# Reading an Interface: A Nanobody Against a Plasmid Stabilization Protein

## The target and its site

Our target today is a plasmid stabilization system protein from Saprospirales, possibly one domain of a longer chain. Our binder is a nanobody, a single antibody domain that makes contact mostly through three loops, CDR1, CDR2 and CDR3.

Target sequence: MAGKKVEWTANALAMVSDIYDYLEDQAGDDVASDYIDTLLEYGNSLDEKSEHFSFCRHPKLQEKGYRCAQFRKTYVVIYKENALKVSILAVIHVKRSPEIFGDI

Starting nanobody: QVQLVESGGGLVQAGGSLRLSCAASGYLDDVFLLGWYRQAPGKERELVAGIDVDGGTIYYADSVKGRFTISRDNAKNTVYLQMNSLKPEDTAVYYCAALALEVRPILYWGQGTQVTVSS

Modelled complex:
Amino acid sequence: MAGKKVEWTANALAMVSDIYDYLEDQAGDDVASDYIDTLLEYGNSLDEKSEHFSFCRHPKLQEKGYRCAQFRKTYVVIYKENALKVSILAVIHVKRSPEIFGDI
Amino acid sequence: QVQLVESGGGLVQAGGSLRLSCAASGYLDDVFLLGWYRQAPGKERELVAGIDVDGGTIYYADSVKGRFTISRDNAKNTVYLQMNSLKPEDTAVYYCAALALEVRPILYWGQGTQVTVSS
């Protein structure tokens, strides 16, 4: 009936804010807000879908039990979950160098 | 690399119409927004109209809503801007543009086409 609580870490929110700032600078508030709202809705849908996505394939993320949900062709939403909640840890470009994954 | 070639600008009387065309080519996989920006002398460029190429959402600047229509021919990767009821304040260089969400986000632009609206 009720989905899990979805929490966004400060790190994940900072990454979303960076995406917003770039889009707003290049294409204005309407474009940026719409994209970010869609991304936030996608992440928040993990309240019901948290067990539907695979564990991340990168070894450092996989050993931590993190799951990866791809948003469109552009970003991956990296999260962990348990019976009570979903914690969104990062929002990272799909082509970003994997060396940053160790810091999540 | 994205290449953008625009055409269709010119001089028109107030109240008239023009249709701009832009052919996009090259590596388009990372393009999020395809559309038109304009820049009047001494002003910053502004988004006039754009299409989210994945979701299909269309955006217009408030100053052109109801007068301009953006459309896309997906088979040719071509974007059109139909400009009706033109006003002198629409005078600017119009650029076809592609906003790519690569790891380092990049805005690509064409050479620009002048639109001049006389009283």

Residues are numbered straight along each chain. No bench measurement stands behind this talk: the structures, and every verdict on binding, are computed predictions.

The target's site mixes several characters. Its helices offer a greasy strip, with Tyr22, Leu23, Ala27, Val31 and Tyr35, edged by Gln26 and two acids, Asp30 and Asp34. Beside them lie strand residues Thr74, Tyr75 and His93, and a basic group in the loops: Arg72, Lys73, Lys95 and Arg96.

The starting nanobody is our first baseline. Each step changes the current baseline, and a change is kept only if the modelled interaction improves. Try guessing each result before I give it.

## CDR1 and CDR2 over the helices

The first step pairs two substitutions, Phe32 to Ile in CDR1 and Thr57 to Leu in CDR2. In the baseline, the binder's Phe32 packs against the target's Leu23, Val31 and Tyr35, while Thr57 only grazes Asp34. The pair is far inferior by the score, and the baseline stands. The model settles on no reliable arrangement, so there are no new contacts to read. Ile is greasy but has no aromatic ring, which may matter here, though Leu57 could share the blame.

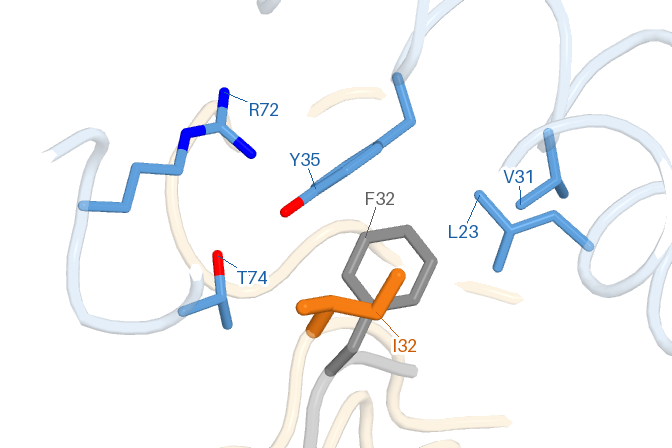
Phe32 to Ile, with the old side chain in gray, the new one in orange and target residues Leu23, Val31, Tyr35, Arg72 and Thr74 in blue. Each close-up shows one of several predicted models, with close polar atoms joined by dashes; only those that persist from model to model count as bonds in the text.

Next come Asp30 to Asn and Leu33 to His, both in CDR1. The binder's Asp30 forms a salt bridge with the target's Lys95, and its Leu33 packs on Val31. The modelled interaction gets much weaker, and both changes are dropped. Again the predicted pose can't be trusted. Asn has no charge to offer Lys95, and His is more polar than Leu beside Val31; either loss could contribute.

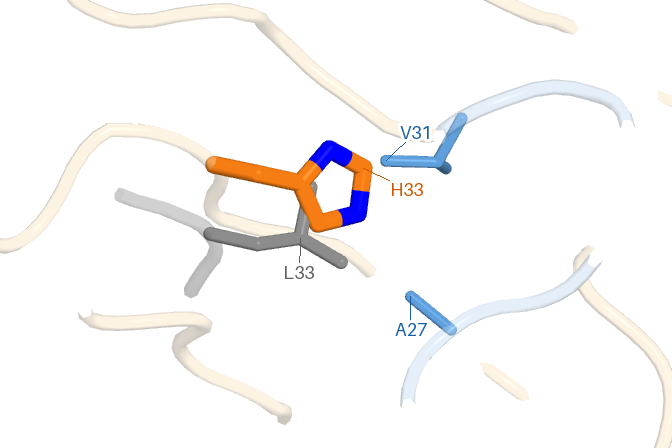
Leu33 to His, shown with target residues Ala27 and Val31.

Now a single substitution in CDR2, Tyr59 to Lys. The binder's Tyr59 lies against the target's Asp30, Val31 and Asp34, and hydrogen-bonds to Asp34. You might expect a positive charge to please two acids. By the score, though, the variant is far inferior, the baseline is unchanged, and the complex isn't confidently placed. A likely reading is that charge doesn't make up for the lost aromatic surface.

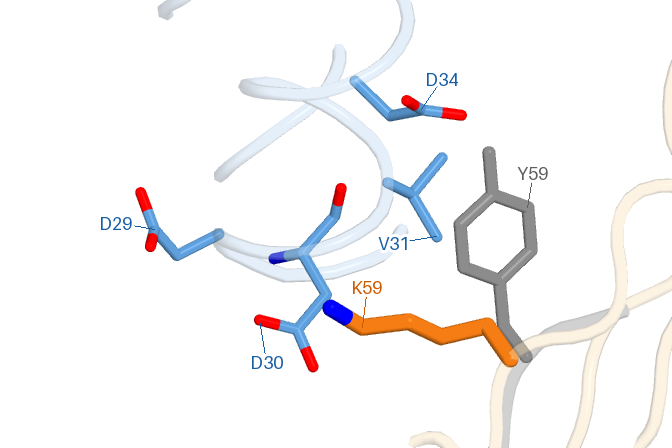
Tyr59 to Lys, with the variant laid onto the earlier design's pose, near target residues Asp29, Asp30, Val31 and Asp34.

Back in CDR1, Leu33 to Asn is tried alone. The residue being replaced is the one that packs on the target's Val31. The result is a much weaker modelled interaction, so Leu33 stays. The model gives no dependable contacts for Asn33. Here a single change is enough to do the damage, plausibly because a polar side chain replaces a greasy one.

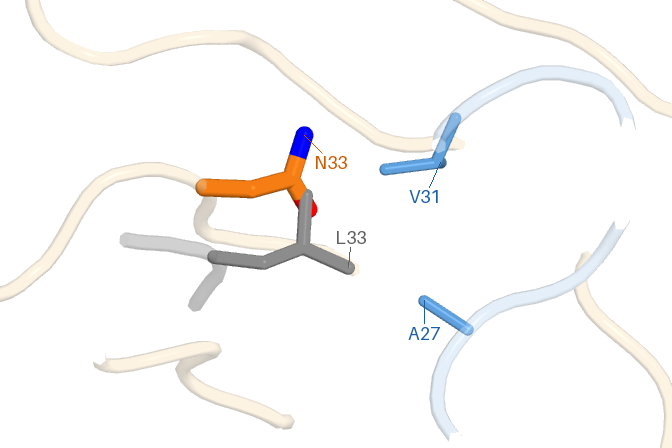
Leu33 to Asn, with target residues Ala27 and Val31.

## CDR3 against the helix and strand

In CDR3 we take Leu99 to Ile. The binder's Leu99 packs on the target's Tyr22 and Gln26. This variant is superior by the score, and Ile99 joins the baseline. Oddly, the contacts look thinner: Ile99 only lightly meets Tyr22, Leu23, Gln26 and Ala27, and the binder's Leu33 no longer packs on Val31. Ile keeps the greasy character and the size, but the contacts don't explain the gain.

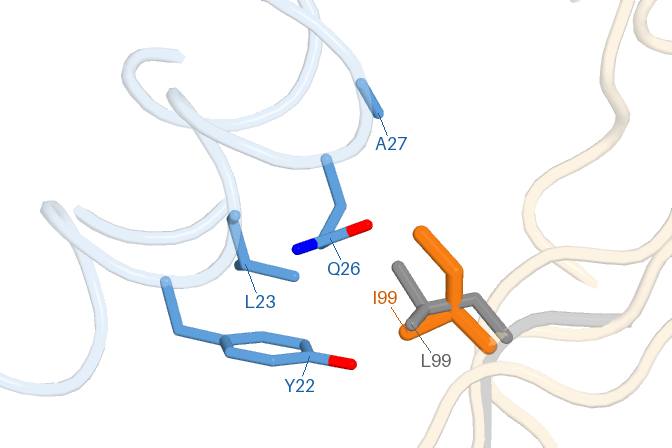
Leu99 to Ile, with target residues Tyr22, Leu23, Gln26 and Ala27.

The next step combines Asp30 to His in CDR1 with Ile106 to Pro in CDR3. The binder's Asp30 still holds its salt bridge with the target's Lys95; Ile106 makes only slight contact with Tyr22. Predicted binding falls sharply, and neither change is kept. No trustworthy pose emerges. Losing the negative charge opposite Lys95 may hurt, as it may have with Asn30, but Pro106 came along too, so the cause stays open.

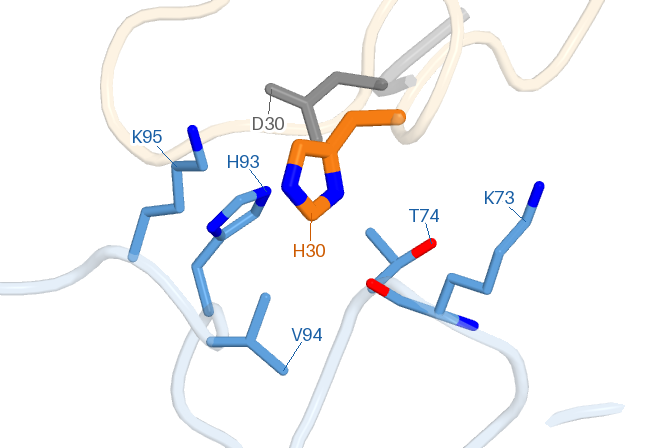
Asp30 to His, with target residues Lys73, Thr74, His93, Val94 and Lys95.

Then Glu102 to Gly, also in CDR3. The binder's Glu102 has only a faint contact with the target's His93. The modelled interaction gets weaker, and Glu102 remains in the baseline. Yet Gly102 gains a hydrogen bond from its backbone to His93. The listed contacts, then, don't account for the loss; a gained hydrogen bond is no guarantee.

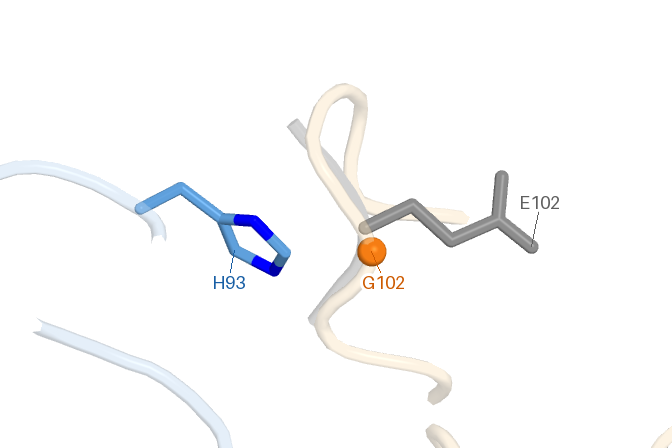
Glu102 to Gly, with target residue His93.

## The aromatic seat and the basic loop

Phe32 returns, this time alone, as Phe32 to Val. The binder's Phe32 is still packed on the target's Leu23, Val31 and Tyr35. The variant is inferior by the score, so Phe32 keeps its place. Val32 reaches only Tyr35. Elsewhere the binder gains salt bridges, from Asp29 to Lys73 and from Asp54 to Arg72, while Leu101 trades Thr74 for Leu23. Those gains don't rescue it, probably because the small Val covers less of the greasy surface.

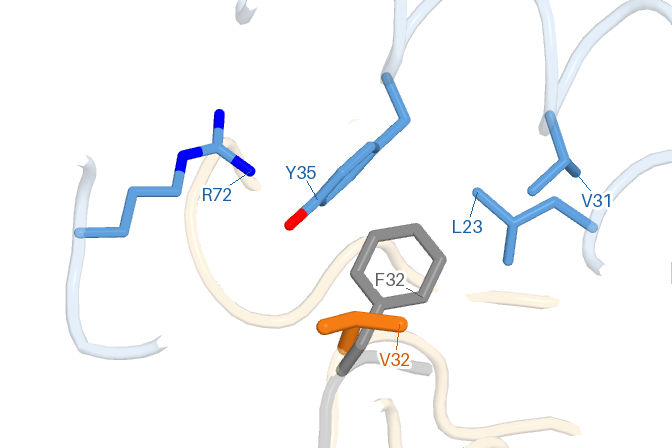
Phe32 to Val, with target residues Leu23, Val31, Tyr35 and Arg72.

In CDR2, Tyr59 to Thr replaces the side chain that rests on the target's Asp30, Val31 and Asp34 and hydrogen-bonds to Asp34. Predicted binding drops a long way, and the baseline holds. The model can't place this complex with confidence. Thr keeps a hydroxyl group but gives up the ring and much of the size, which is the likely problem.

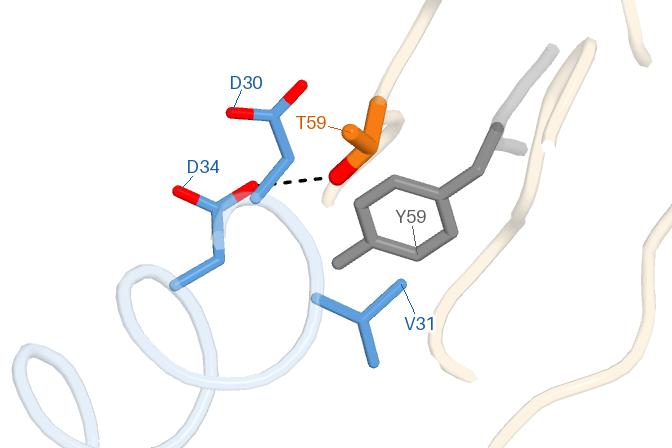
Tyr59 to Thr, with target residues Asp30, Val31 and Asp34.

Two substitutions follow together: Phe32 to Tyr in CDR1 and Gly55 to Asp in CDR2. The binder's Phe32 has its usual three partners, and Gly55 just brushes the target's Arg72. By the score this is level with the baseline, so neither change is carried forward. Tyr32 packs on the same Leu23, Val31 and Tyr35, in keeping with a need for an aromatic ring. Asp55 forms a salt bridge with Arg72, as does the binder's neighboring Asp54. Their separate effects can't be told apart.

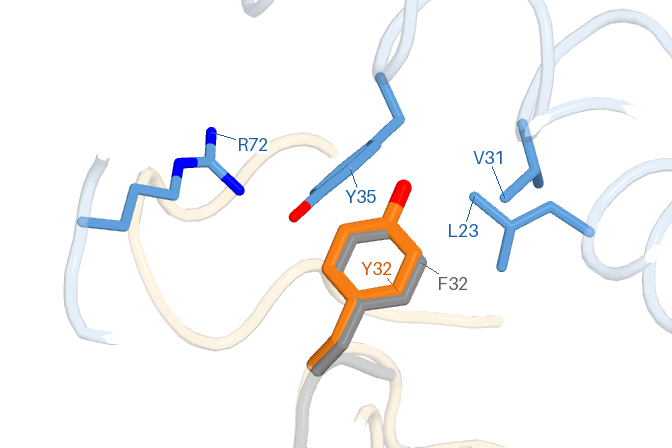
Phe32 to Tyr, with target residues Leu23, Val31, Tyr35 and Arg72.

Another pair is Phe32 to Gln and Pro105 to Leu. The binder's Phe32 covers Leu23, Val31 and Tyr35 on the target, and its Pro105 packs on Tyr22. The modelled interaction becomes far weaker, and both are set aside. There is no firm pose to inspect. Gln is polar and lacks a ring, so it looks poorly suited to this greasy spot, though Leu105 may also contribute.

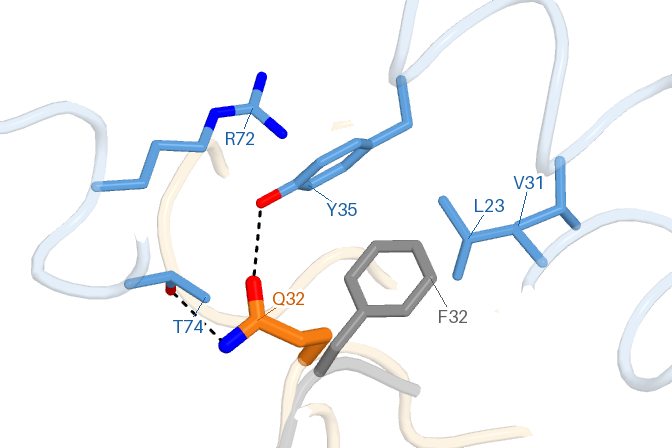
Phe32 to Gln, with target residues Leu23, Val31, Tyr35, Arg72 and Thr74.

## CDR2 charges and the CDR3 edge

Here Asp52 to Leu in CDR2 meets Leu101 to Phe in CDR3. The binder's Asp52 has a salt bridge with the target's Arg72. Leu101 packs on Tyr35 and Thr74, and its backbone hydrogen-bonds to His93. The pair is inferior by a wide margin, and the baseline remains. The predicted complex is too uncertain to show new contacts. Leu52 can't pair with Arg72's charge, and Phe101 is bulkier; which matters more is unresolved.

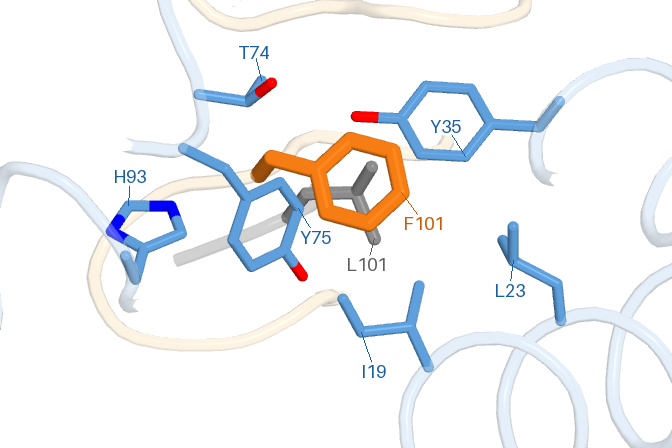
Leu101 to Phe, with target residues Ile19, Leu23, Tyr35, Thr74, Tyr75 and His93.

Gly55 to Asp now comes back, joined by Ile106 to Val. In the baseline, the binder's Gly55 barely meets the target's Arg72, and Ile106 has a similarly light touch on Tyr22. This time the modelled interaction gets stronger, and both substitutions enter the baseline. Asp55 and the binder's Asp54 each form a salt bridge with Arg72, while Val106 still has only its light contact. Added negative charge facing Arg72 is a reasonable explanation, but the pair isn't separated.

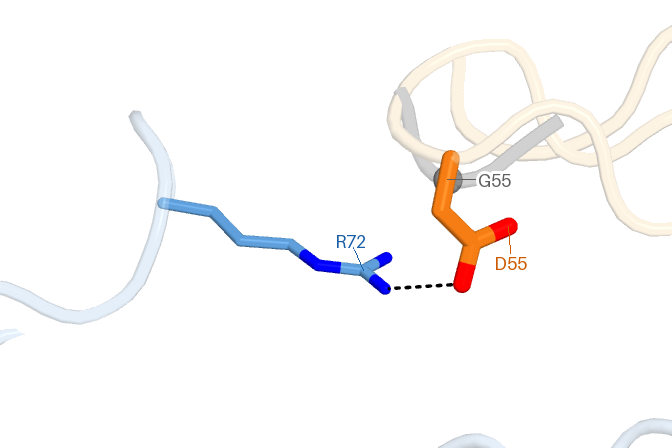
Gly55 to Asp, with target residue Arg72.

The following pair is Thr57 to Arg in CDR2 and Leu107 to Thr in CDR3. The binder's Thr57 scarcely reaches the target's Asp34, and Leu107 hydrogen-bonds to Tyr22 through its backbone. The variant is superior by the score, and both changes are kept. Arg57 packs on Asp34 and forms a salt bridge with it. Thr107 keeps the backbone bond and adds hydrogen bonds to Tyr22 and Gln26. Opposite charge and added polarity fit these neighbors, though their shares of the gain are unknown.

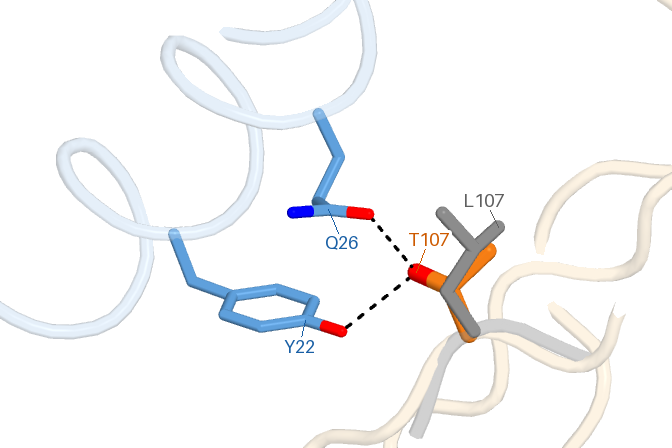
Leu107 to Thr, with target residues Tyr22 and Gln26.

## Two tyrosines revisited

Tyr59 to Gln tests the CDR2 tyrosine that packs on the target's Asp30, Val31 and Asp34 and hydrogen-bonds to Asp34. The modelled interaction weakens, and Tyr59 stays. Gln59 packs only on Asp34. Around it, the binder's Leu33 and Leu47 now pack on Val31, and Tyr37 switches its hydrogen bond from the backbone of Gln26 to that of Ala27. But Tyr27 loses its bond to Lys95, and Arg57 its packing on Asp34. Once more, the missing aromatic surface is the likely cost.

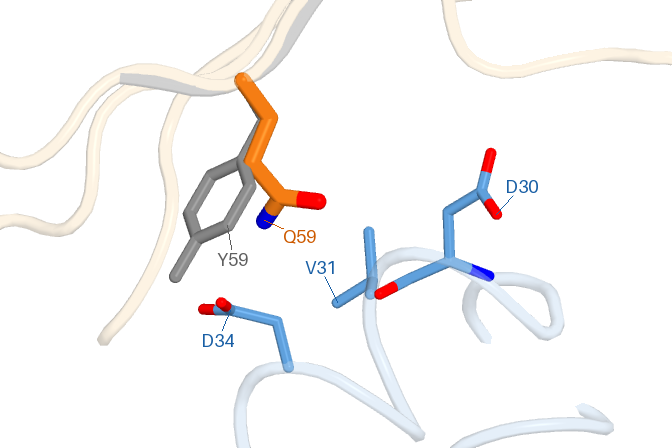
Tyr59 to Gln, with the old binder laid onto the new pose, near target residues Asp30, Val31 and Asp34.

Finally, Tyr27 to Phe in CDR1. The binder's Tyr27 hydrogen-bonds to the target's Lys95. The score hardly moves, so the baseline is retained with Tyr27. Phe27 gives up that hydrogen bond and only skims Lys95. The ring is preserved, and the lost bond seems to count for little in the prediction.

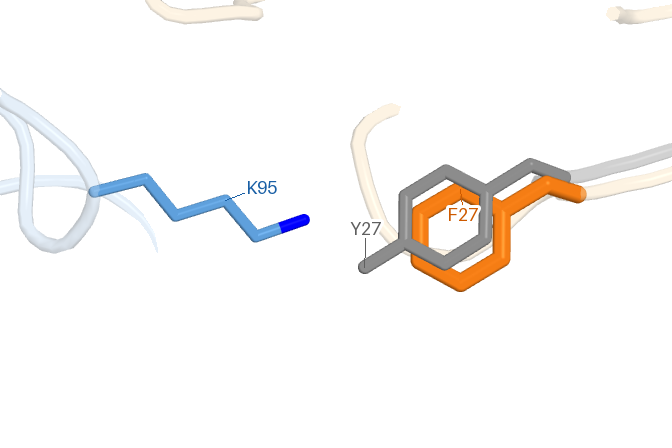
Tyr27 to Phe, with target residue Lys95.

## The finished interface

The best design is therefore the baseline carrying Ile99, Asp55, Val106, Arg57 and Thr107. It is far superior to the starting nanobody by the score, and its predicted interface is confident.

Final nanobody: QVQLVESGGGLVQAGGSLRLSCAASGYLDDVFLLGWYRQAPGKERELVAGIDVDDGRIYYADSVKGRFTISRDNAKNTVYLQMNSLKPEDTAVYYCAAIALEVRPVTYWGQGTQVTVSS

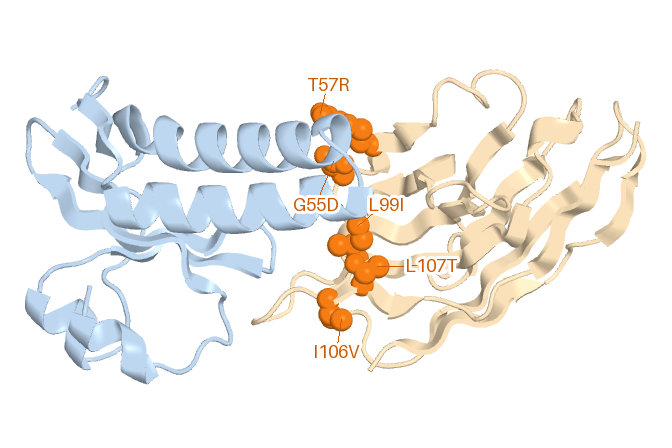
The whole final complex, with the target in pale blue, the binder in pale orange and the side chains that differ from the start as orange spheres.

So what does this target want from a binder? The predictions favor an aromatic side chain at position 32, over Leu23, Val31 and Tyr35: Val alone is weaker, and Tyr holds level in a pair. They favor Tyr at 59, where Lys, Thr and Gln all lose ground. At 33 they favor greasy Leu over polar Asn.

Around the rim, charge should match charge. Acids at 52, 54 and 55 suit Arg72, and an acid at 30 suits Lys95, while Arg at 57 suits Asp34. The evidence for changing 30, 52, 55 and 57 comes only from pairs, so hold those lessons loosely. The same goes for Thr at 107, near Tyr22 and Gln26. Ile at 99 and Glu at 102 are favored on their own, for reasons the contacts don't reveal.

What to avoid, then, is trading away the aromatic surface at 32 or 59, or putting a polar side chain at 33, in the hope that a new charge or hydrogen bond will repay it. Whether the final nanobody truly binds is a question only an experiment can answer.